# Designing a minibinder against PurS

The starting design is an 84-residue minibinder modelled against PurS, a subunit of phosphoribosylformylglycinamidine synthase from Enterococcaceae. Every structure and outcome here is a computed prediction, and binding has not been measured.

Target: MYHVNVYVSYKESILDPQVEVITKAMNRLGFGQIEKLKLGKQFDFELAGTSIEEVEIAANQLCDQLLANINMESYRIHITEVN

Starting design: GKLYAYVWLSPIFDEDSDSSIITFEFELEIEDDDGNVEIYYITFDVDENGNISNPTLDRDEPLQDEVIDDFLEVFRYWYPDFIR

The predicted pose of the binder on its target:
Amino acid sequence: MYHVNVYVSYKESILDPQVEVITKAMNRLGFGQIEKLKLGKQFDFELAGTSIEEVEIAANQLCDQLLANINMESYRIHITEVN
Amino acid sequence: GKLYAYVWLSPIFDEDSDSSIITFEFELEIEDDDGNVEIYYITFDVDENGNISNPTLDRDEPLQDEVIDDFLEVFRYWYPDFIR
Repeated sequence: MYHVNVYVSYKESILDPQVEVITKAMNRLGFGQIEKLKLGKQFDFELAGTSIEEVEIAANQLCDQLLANINMESYRIHITEVN
Repeated sequence: GKLYAYVWLSPIFDEDSDSSIITFEFELEIEDDDGNVEIYYITFDVDENGNISNPTLDRDEPLQDEVIDDFLEVFRYWYPDFIR
């Protein structure tokens, strides 16, 4: 059993208009002056598999087909074995 | 100093809760130039009809309506199937 952690955000070359919305909101919360903000989605789930390589393939397929719009977004996957 | 923020929206599943309500969470990670990190959470519940309730921030300060509206705008953009 493997724990899979996925982060999805707009590709670096694509302007995400929601970043400006959240930056304004964060400044109103009074944290100080936000110079740069990264905004995205996060998912945690478990996958069964016989090896980390098998799970990595399945996780990439899930991201390509469901979790990310591959035309506009990129994703990063972290996999940890659960004993 | 300069502040860098990382904001991640995720669904939070509670095995003990009514399955018709899903909690969503914005994790607000704020890093300064010295590498110090503070983490805060904005959470809210979404029912089966798309009604949003209980927006909270895990700070002592109340959430401003304008802040709530901005975060919910992003939620509706990313999870449009929850809006009816």

The binder's first strand pairs with a target strand through backbone hydrogen bonds, from binder Leu3, Ala5, Val7 and Leu9 to the stretch between target Glu35 and Gln42. The binder's helix lies against the target helix bearing Gln18, Ile22, Ala25 and Arg28, while its second and third strands cover target Met26 and Phe31. Each mutant is built from the best design so far and compared with it.

## Trp8Tyr and Phe71Leu

How does predicted affinity change with Trp8Tyr and Phe71Leu?

Prediction: It falls sharply, and the starting design stays.

On the binder's first strand, Tyr8 reaches target Gln42 but gives up the tryptophan's contact with target Lys38. In the binder's helix, Leu71 only grazes target Ile22 and Ala25, against which phenylalanine packs. Both side chains shrink, so lost nonpolar contact is a plausible cause.

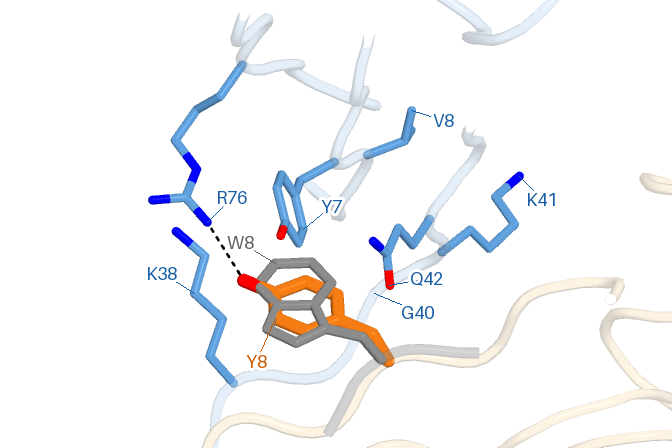
Trp8Tyr near target Tyr7, Lys38 and Gln42, with the old side chain gray, the new one orange and the target's residues blue. The close-ups each come from a single predicted structure, whose polar contacts are dashed; the text goes by what most predictions agree on, which may be fewer bonds.

## Leu3Gln, Leu63Asp and Trp78Tyr

What would you expect Leu3Gln, Leu63Asp and Trp78Tyr to do to binding?

Prediction: Probably strengthen it, and all three substitutions are carried forward.

Binder Gln3 adds hydrogen bonds to the backbone of target Gln33, extending the strand pairing, and touches target Phe31. In the helix, Tyr78 keeps contact with target Leu39 and hydrogen-bonds to target Asp16 through a hydroxyl that tryptophan lacks. Loop residue 63, already marginal, has no steady contact as aspartate. The new hydrogen bonds may explain the gain.

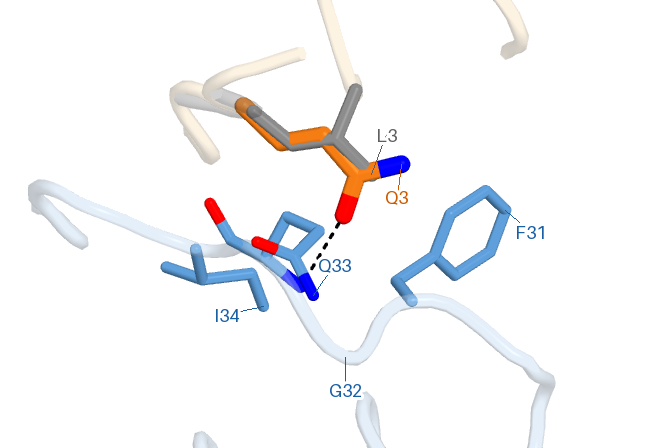
Leu3Gln beside target Phe31, Gly32, Gln33 and Ile34.

## Pro11Thr and Ile30Phe

Does predicted binding survive Pro11Thr and Ile30Phe intact?

Prediction: No, it weakens greatly, and both are dropped.

Binder Pro11 ordinarily rests on target Phe43, and Ile30, in the second strand, on target Met26 and Phe31. The mutant cannot be placed reliably, so its contacts are unknown. Losing proline's rigidity or crowding in an aromatic ring could each be responsible.

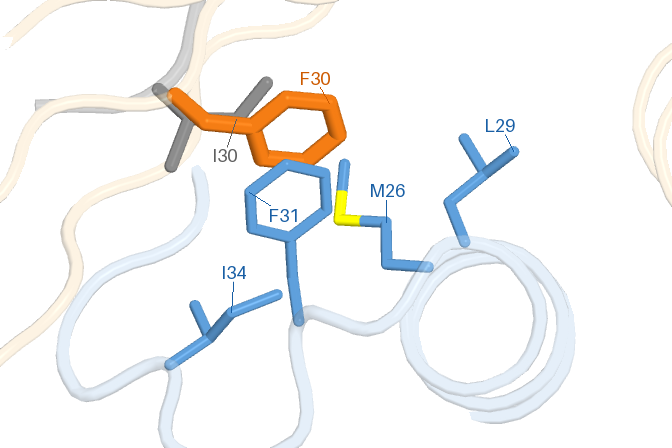
Ile30Phe with target Met26, Leu29, Phe31 and Ile34.

## Val74His, Asp81Val and Arg84Met

What change in predicted affinity results from Val74His, Asp81Val and Arg84Met?

Prediction: It falls, and the mutant is set aside.

In the binder's helix, His74 hydrogen-bonds to target Gln18 but loses valine's contact with target Val21. Nearby, binder Tyr78 is pulled from target Asp16 and Leu39. In the binder's tail, Val81 forfeits a salt bridge to target Lys41, though it also removes a like charge near target Glu73, and residue 84 loses only faint contacts. A new hydrogen bond need not repay disturbed packing.

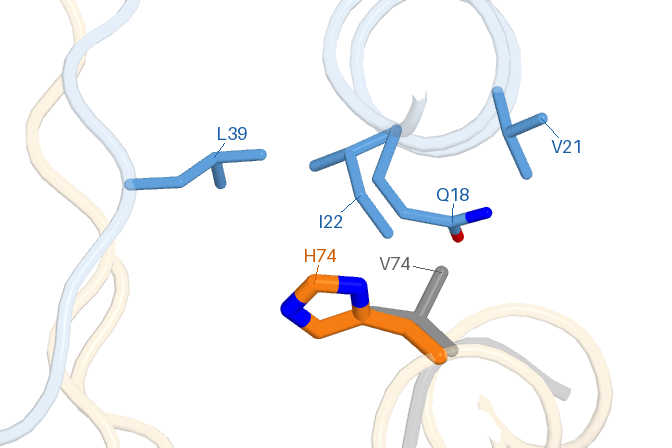
Val74His among target Gln18, Val21, Ile22 and Leu39.

## Ala5Leu, Leu9Phe and Glu38Lys

What effect, if any, would you expect Ala5Leu, Leu9Phe and Glu38Lys to have on binding?

Prediction: Probably weaken it severely, so none is kept.

Binder Leu5 reaches target Met26, while binder Leu28 loses that same partner, which suggests crowding. Phe9 keeps its backbone bonds, and Lys38, in the binder's third strand, still touches target Phe31 despite its reversed charge. Leucine may be too large for the space alanine occupies.

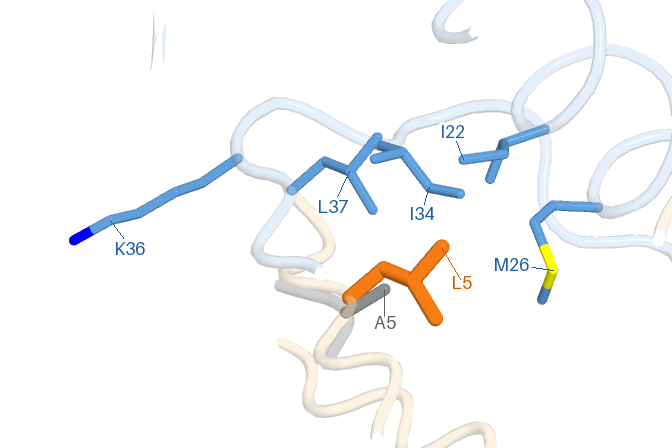
Ala5Leu with target Ile22, Met26, Ile34 and Leu37.

## Tyr4Lys and Leu9Phe

Does modelled binding come through Tyr4Lys and Leu9Phe unharmed?

Prediction: No, it weakens, and neither is retained.

Binder Tyr4 lies against target Glu35, whereas Lys4 merely brushes target Lys36, a like charge. Phe9 again makes the same backbone bonds to target Gly40 and Gln42 as leucine. Losing the ring's packing may matter, but an effect of Phe9 within the binder cannot be excluded.

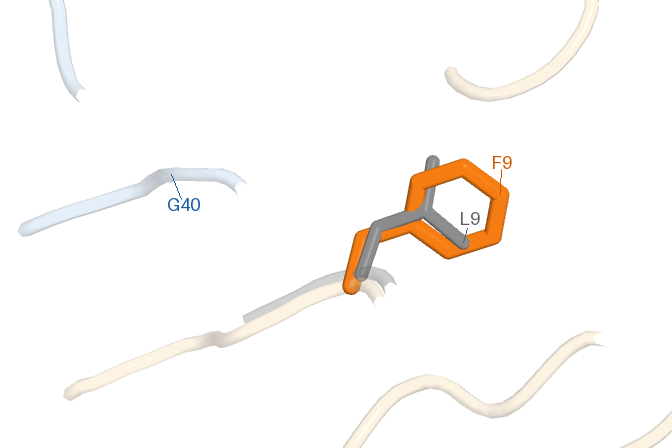
Leu9Phe beside target Gly40.

## Trp8Phe, Leu9Asn and Glu61His

How does predicted affinity respond to Trp8Phe, Leu9Asn and Glu61His?

Prediction: It drops steeply, and the mutant is discarded.

No dependable pose emerges. In the best design so far, Trp8 spans target Tyr7 and the strand around Gly40, Leu9 pairs with that strand, and loop residue Glu61 touches target Leu29. A smaller ring beside asparagine, a poor strand former, might undermine the pairing.

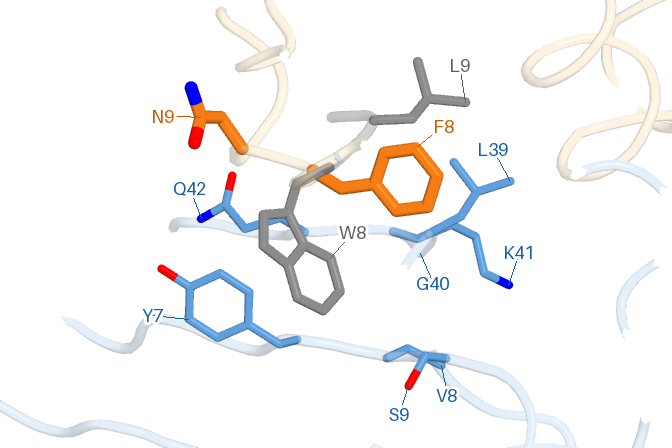
Trp8Phe and Leu9Asn, laid onto the earlier design's pose, with target Tyr7, Gly40, Lys41 and Gln42.

## Asp70Gln, Phe71Val and Val74Leu

What do you expect Asp70Gln, Phe71Val and Val74Leu to do to the strength of binding?

Prediction: Probably reduce it a great deal, so all three are dropped.

All lie in the binder's helix. Gln70 trades a salt bridge with target Arg28 for a hydrogen bond to the backbone of target Ala25. Val71 scarcely reaches target Ile22, and Leu74 shifts from target Gln18 and Val21 toward Leu39. As with Phe71Leu, a smaller residue 71 probably leaves a gap between the helices.

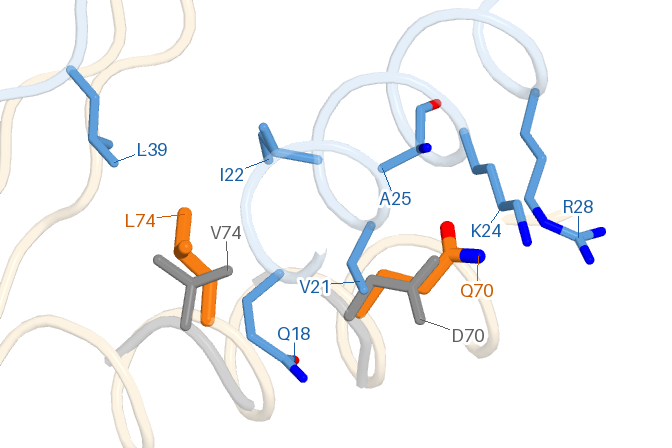
Asp70Gln and Val74Leu with target Gln18, Val21, Ala25, Arg28 and Leu39.

## Tyr40Ile and Glu61Asn

Does predicted binding survive Tyr40Ile and Glu61Asn?

Prediction: Yes, and it improves, making this mutant the best design so far.

Binder Ile40, a branched residue well suited to a strand, keeps the contact with target Phe31. Asn61 still touches target Leu29 and adds a hydrogen bond to the backbone of target Arg28. Binder Leu57 and Ala5 now reach target Leu29 and Met26, respectively. Together the substitutions seem to give a closer fit around the end of the target helix.

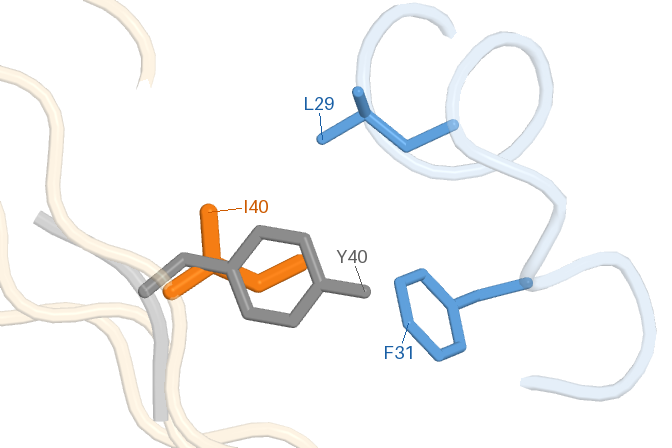
Tyr40Ile beside target Leu29 and Phe31.

## Ile30Arg, Glu38Leu and Phe71Gln

What happens to predicted affinity with Ile30Arg, Glu38Leu and Phe71Gln?

Prediction: It falls a long way, and none is carried forward.

The mutant's placement is too uncertain to read contacts from. Binder Ile30 and Phe71 normally cover nonpolar patches at target Met26, Phe31, Ile22 and Ala25, and binder Glu38 touches Phe31. Burying a charge and an amide against those patches is likely to be costly.

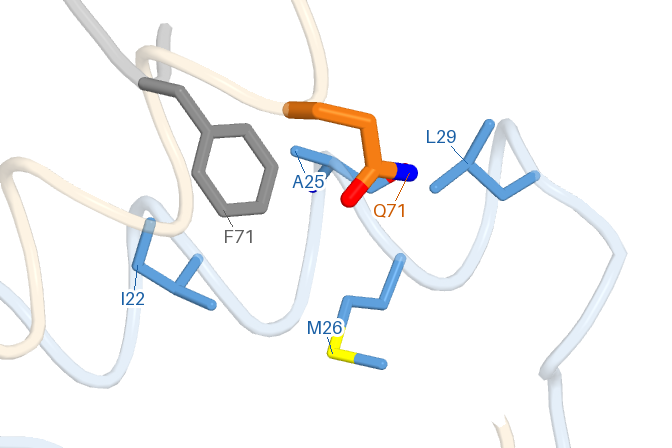
Phe71Gln, laid onto the earlier design's pose, with target Ile22, Ala25, Met26 and Leu29.

## Tyr4Phe, Ala5Leu and Tyr78Phe

How would you expect Tyr4Phe, Ala5Leu and Tyr78Phe to affect binding?

Prediction: Probably weaken it greatly, so the best design so far stands.

Binder Phe4 keeps target Lys36 but loses Glu35. Phe78, lacking a hydroxyl, cannot bond to target Asp16. Leu5 adds contact with target Ile34, while binder Val74 slips off target Gln18 and Val21. Bulk at position 5 may again be displacing the helix, though the lost hydrogen bond could also contribute.

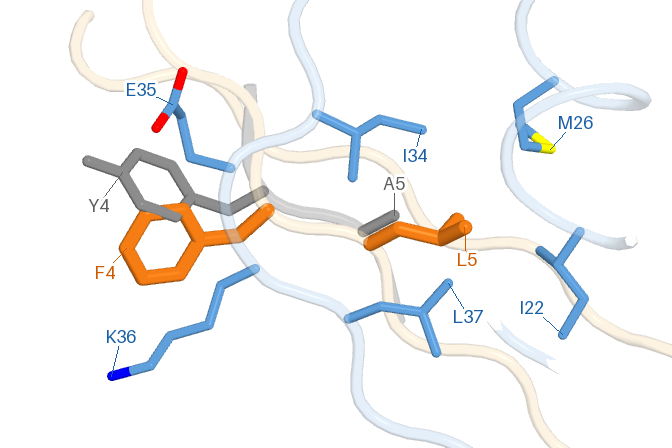
Ala5Leu and Tyr4Phe with target Met26, Ile34, Glu35 and Lys36.

## Lys2Gln, Val74Asn and Tyr79Met

Does computed binding remain intact after Lys2Gln, Val74Asn and Tyr79Met?

Prediction: No, it weakens drastically, and the mutant is dropped.

Binder Gln2 still touches target Glu35. Asn74 repeats histidine's pattern, bonding to target Gln18 while losing Val21, and binder Tyr78 again leaves target Leu39. Met79, just beyond the helix, loses tyrosine's contact with target Lys41. The repetition suggests that a polar residue 74 disturbs the surrounding packing.

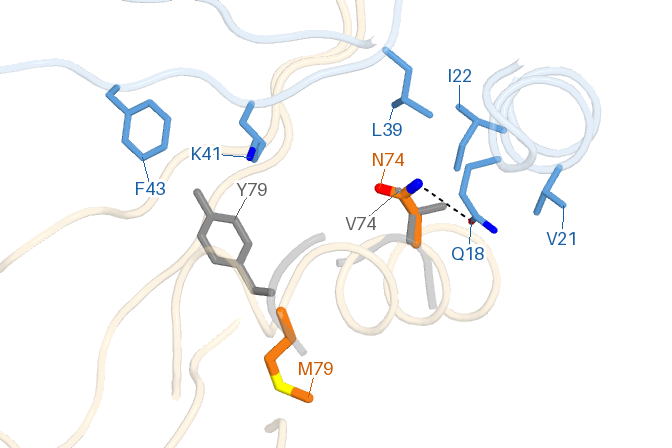
Val74Asn and Tyr79Met with target Gln18, Val21, Leu39 and Lys41.

## Tyr4Phe and Glu38Met

How does predicted affinity change with Tyr4Phe and Glu38Met?

Prediction: It holds about steady, and neither substitution is adopted.

Binder Phe4 packs against target Glu35 and Lys36 as tyrosine does, and Met38 preserves the contact with target Phe31. The hydroxyl and the charge both appear dispensable. This points to Ala5Leu or Tyr78Phe as the trouble in the earlier mutant containing Tyr4Phe.

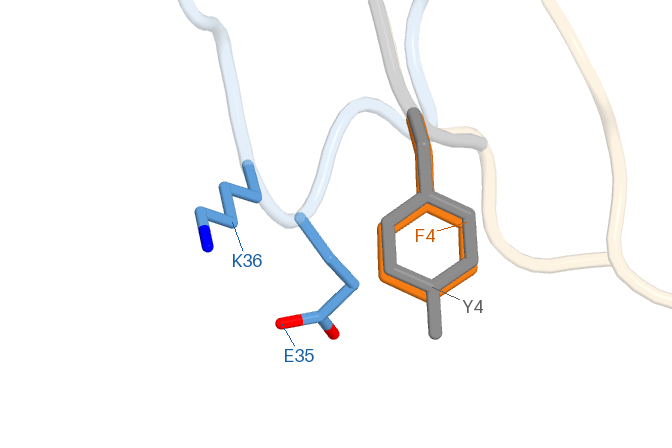
Tyr4Phe beside target Glu35 and Lys36.

## Gln3Leu and Tyr78Trp

What would you expect Gln3Leu and Tyr78Trp to do to binding, if anything?

Prediction: Probably weaken it, so Gln3 and Tyr78 stay.

Both substitutions restore starting residues. Binder Leu3 keeps the strand pairing but loses the side-chain bond to target Gln33's backbone. Trp78 keeps its packing but loses the bond to target Asp16. This supports the value of at least one of those bonds, without showing which.

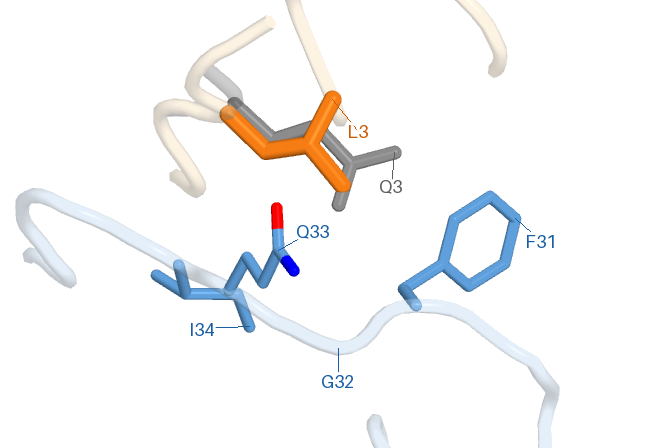
Gln3Leu with target Phe31, Gly32, Gln33 and Ile34.

## Val7Tyr and Asn61Glu

Does predicted binding survive Val7Tyr and Asn61Glu intact?

Prediction: No, it is far weaker, and both are dropped.

The mutant has no trustworthy pose. Binder Val7 normally fits against target Ile22 and Leu39 in the middle of the paired strand, where tyrosine may not have room. Glu61 would presumably lose the bond to target Arg28's backbone, but earlier designs dock with that glutamate, making Tyr7 the stronger suspect.

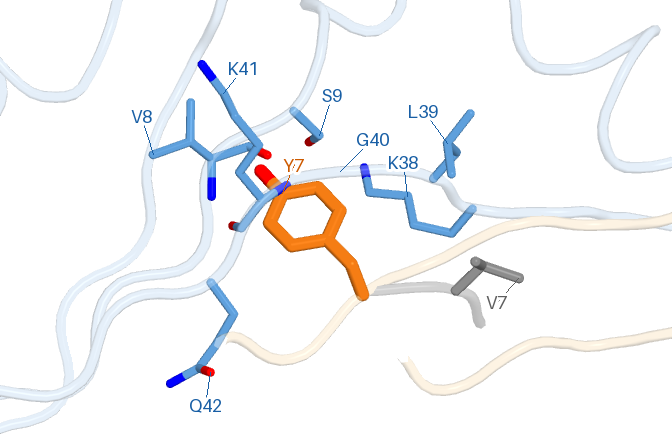
Val7Tyr, laid onto the earlier design's pose, with target Lys38, Leu39 and Gly40.

## Glu38Ile, Leu57Glu and Tyr78Asn

What change in predicted affinity follows Glu38Ile, Leu57Glu and Tyr78Asn?

Prediction: It falls, and the mutant is set aside.

Binder Ile38 still touches target Phe31, but loop residue Glu57 largely loses leucine's nonpolar contact with target Leu29. The short Asn78 retains only target Lys41, giving up Asp16, Leu39 and Gly40. Thinner packing at either site could account for the decline.

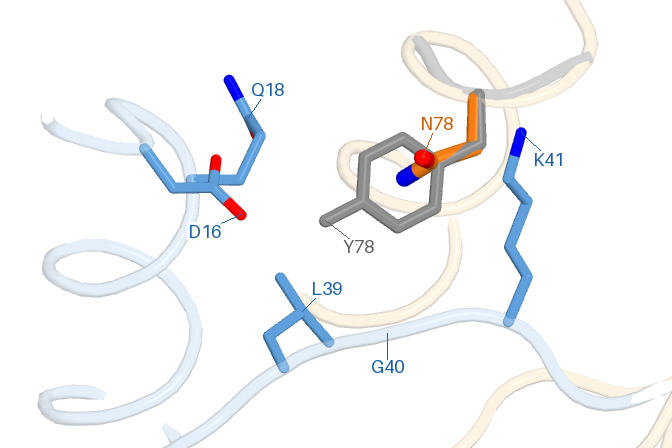
Tyr78Asn with target Asp16, Leu39, Gly40 and Lys41.

## Leu28Phe and Tyr79Trp

What effect would you expect Leu28Phe and Tyr79Trp to have on binding?

Prediction: Probably weaken it severely, so neither is kept.

Phe28, in the binder's second strand, keeps target Met26, but binder Ala5 loses that contact and Val7 loses target Ile22. Trp79 does not maintain tyrosine's contact with target Lys41. The larger residue 28 may be wedging the first strand away from the target helix.

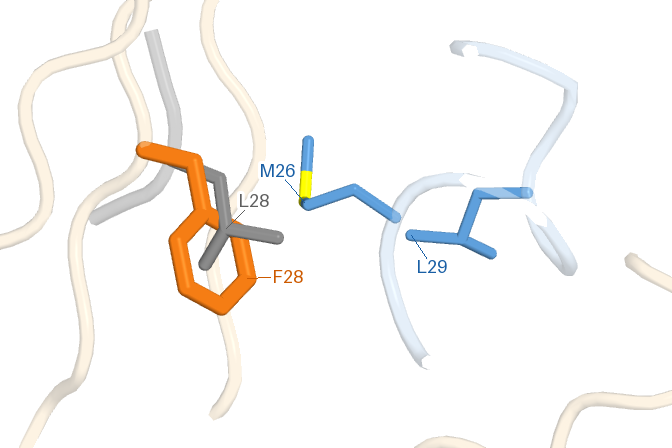
Leu28Phe beside target Met26 and Leu29.

## Gly1Ser and Tyr77Asp

Does modelled binding survive Gly1Ser and Tyr77Asp?

Prediction: Yes, and it improves, so both substitutions are carried forward.

At the binder's tip, Ser1 only brushes target Gln33, as glycine does. In the helix, Asp77 keeps target Gln18 but gives up a hydrogen bond to target Tyr10, while binder Tyr78 gains contact with Gln18. That bond is evidently dispensable, but the contacts do not clearly explain the gain.

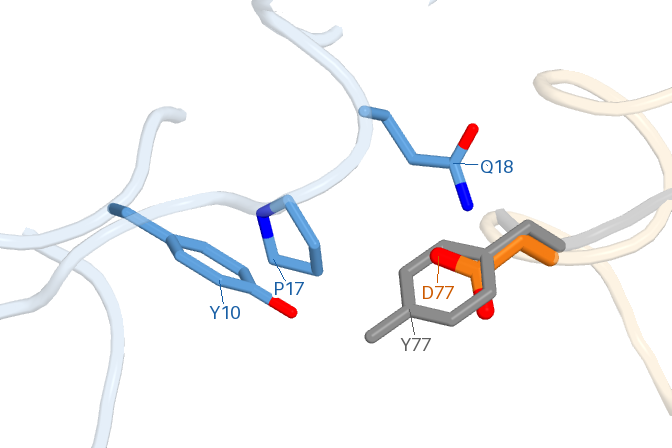
Tyr77Asp with target Tyr10, Pro17 and Gln18.

## Trp8Tyr, Glu66Leu and Glu73Asp

How does predicted affinity respond to Trp8Tyr, Glu66Leu and Glu73Asp?

Prediction: It falls sharply, and the mutant is discarded.

Binder Tyr8 loses target Lys38 and Gln42, and binder Pro11 leaves target Phe43. In the helix, Leu66 still touches target Arg28 but cannot form glutamate's salt bridge. Binder residue 73 has no steady contact either way. The smaller ring and the lost charge pair are both plausible causes.

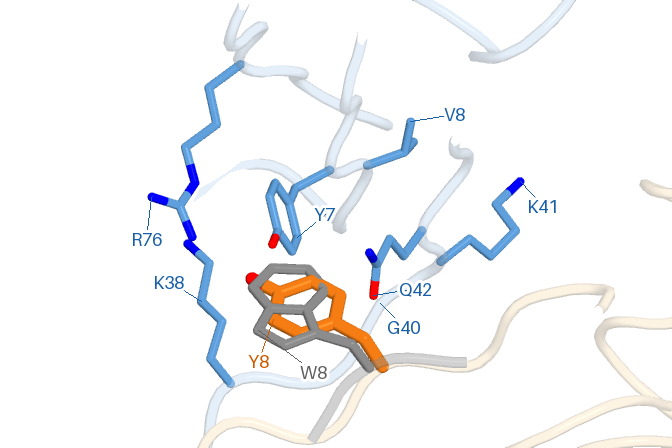
Trp8Tyr with target Tyr7, Lys38, Gly40, Lys41 and Gln42.

## The final design

The best design overall carries Gly1Ser, Leu3Gln, Tyr40Ile, Glu61Asn, Leu63Asp, Tyr77Asp and Trp78Tyr. It is predicted to bind far better than the starting design, and its interface is modelled with confidence.

Final design: SKQYAYVWLSPIFDEDSDSSIITFEFELEIEDDDGNVEIIYITFDVDENGNISNPTLDRDNPDQDEVIDDFLEVFRDYYPDFIR

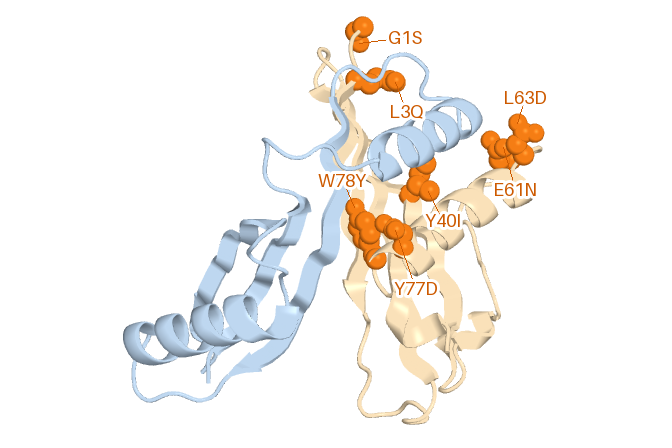
The whole final complex, with the target pale blue, the binder pale orange and the side chains that differ from the start as orange spheres.

## What this target wants from a binder

The predictions favor a strand paired with target Gln33 through Gln42, with small Ala5 and compact Val7 facing the nonpolar interior and broad Trp8 lying across the target's sheet. Against the target helix and Phe31, they favor aliphatic binder residues at 28, 30, 40, 57 and 74, with a full-sized phenylalanine at 71.

Around the rim, they favor polar groups with specific partners: binder Gln3 and Asn61 for the target's backbone, Glu66 for target Arg28, and Tyr78 for target Asp16. Binder Tyr79 supplies packing on target Lys41. Position 4 appears to accept either tyrosine or phenylalanine, position 38 tolerates methionine, and position 77 needs no ring.

The predictions disfavor extra bulk at binder positions 5, 7, 28 and 30, smaller side chains at 8 and 71, and polar ones at 30, 71 and 74. Because every mutant combines substitutions, these preferences remain inferences, firmest where a pattern recurs.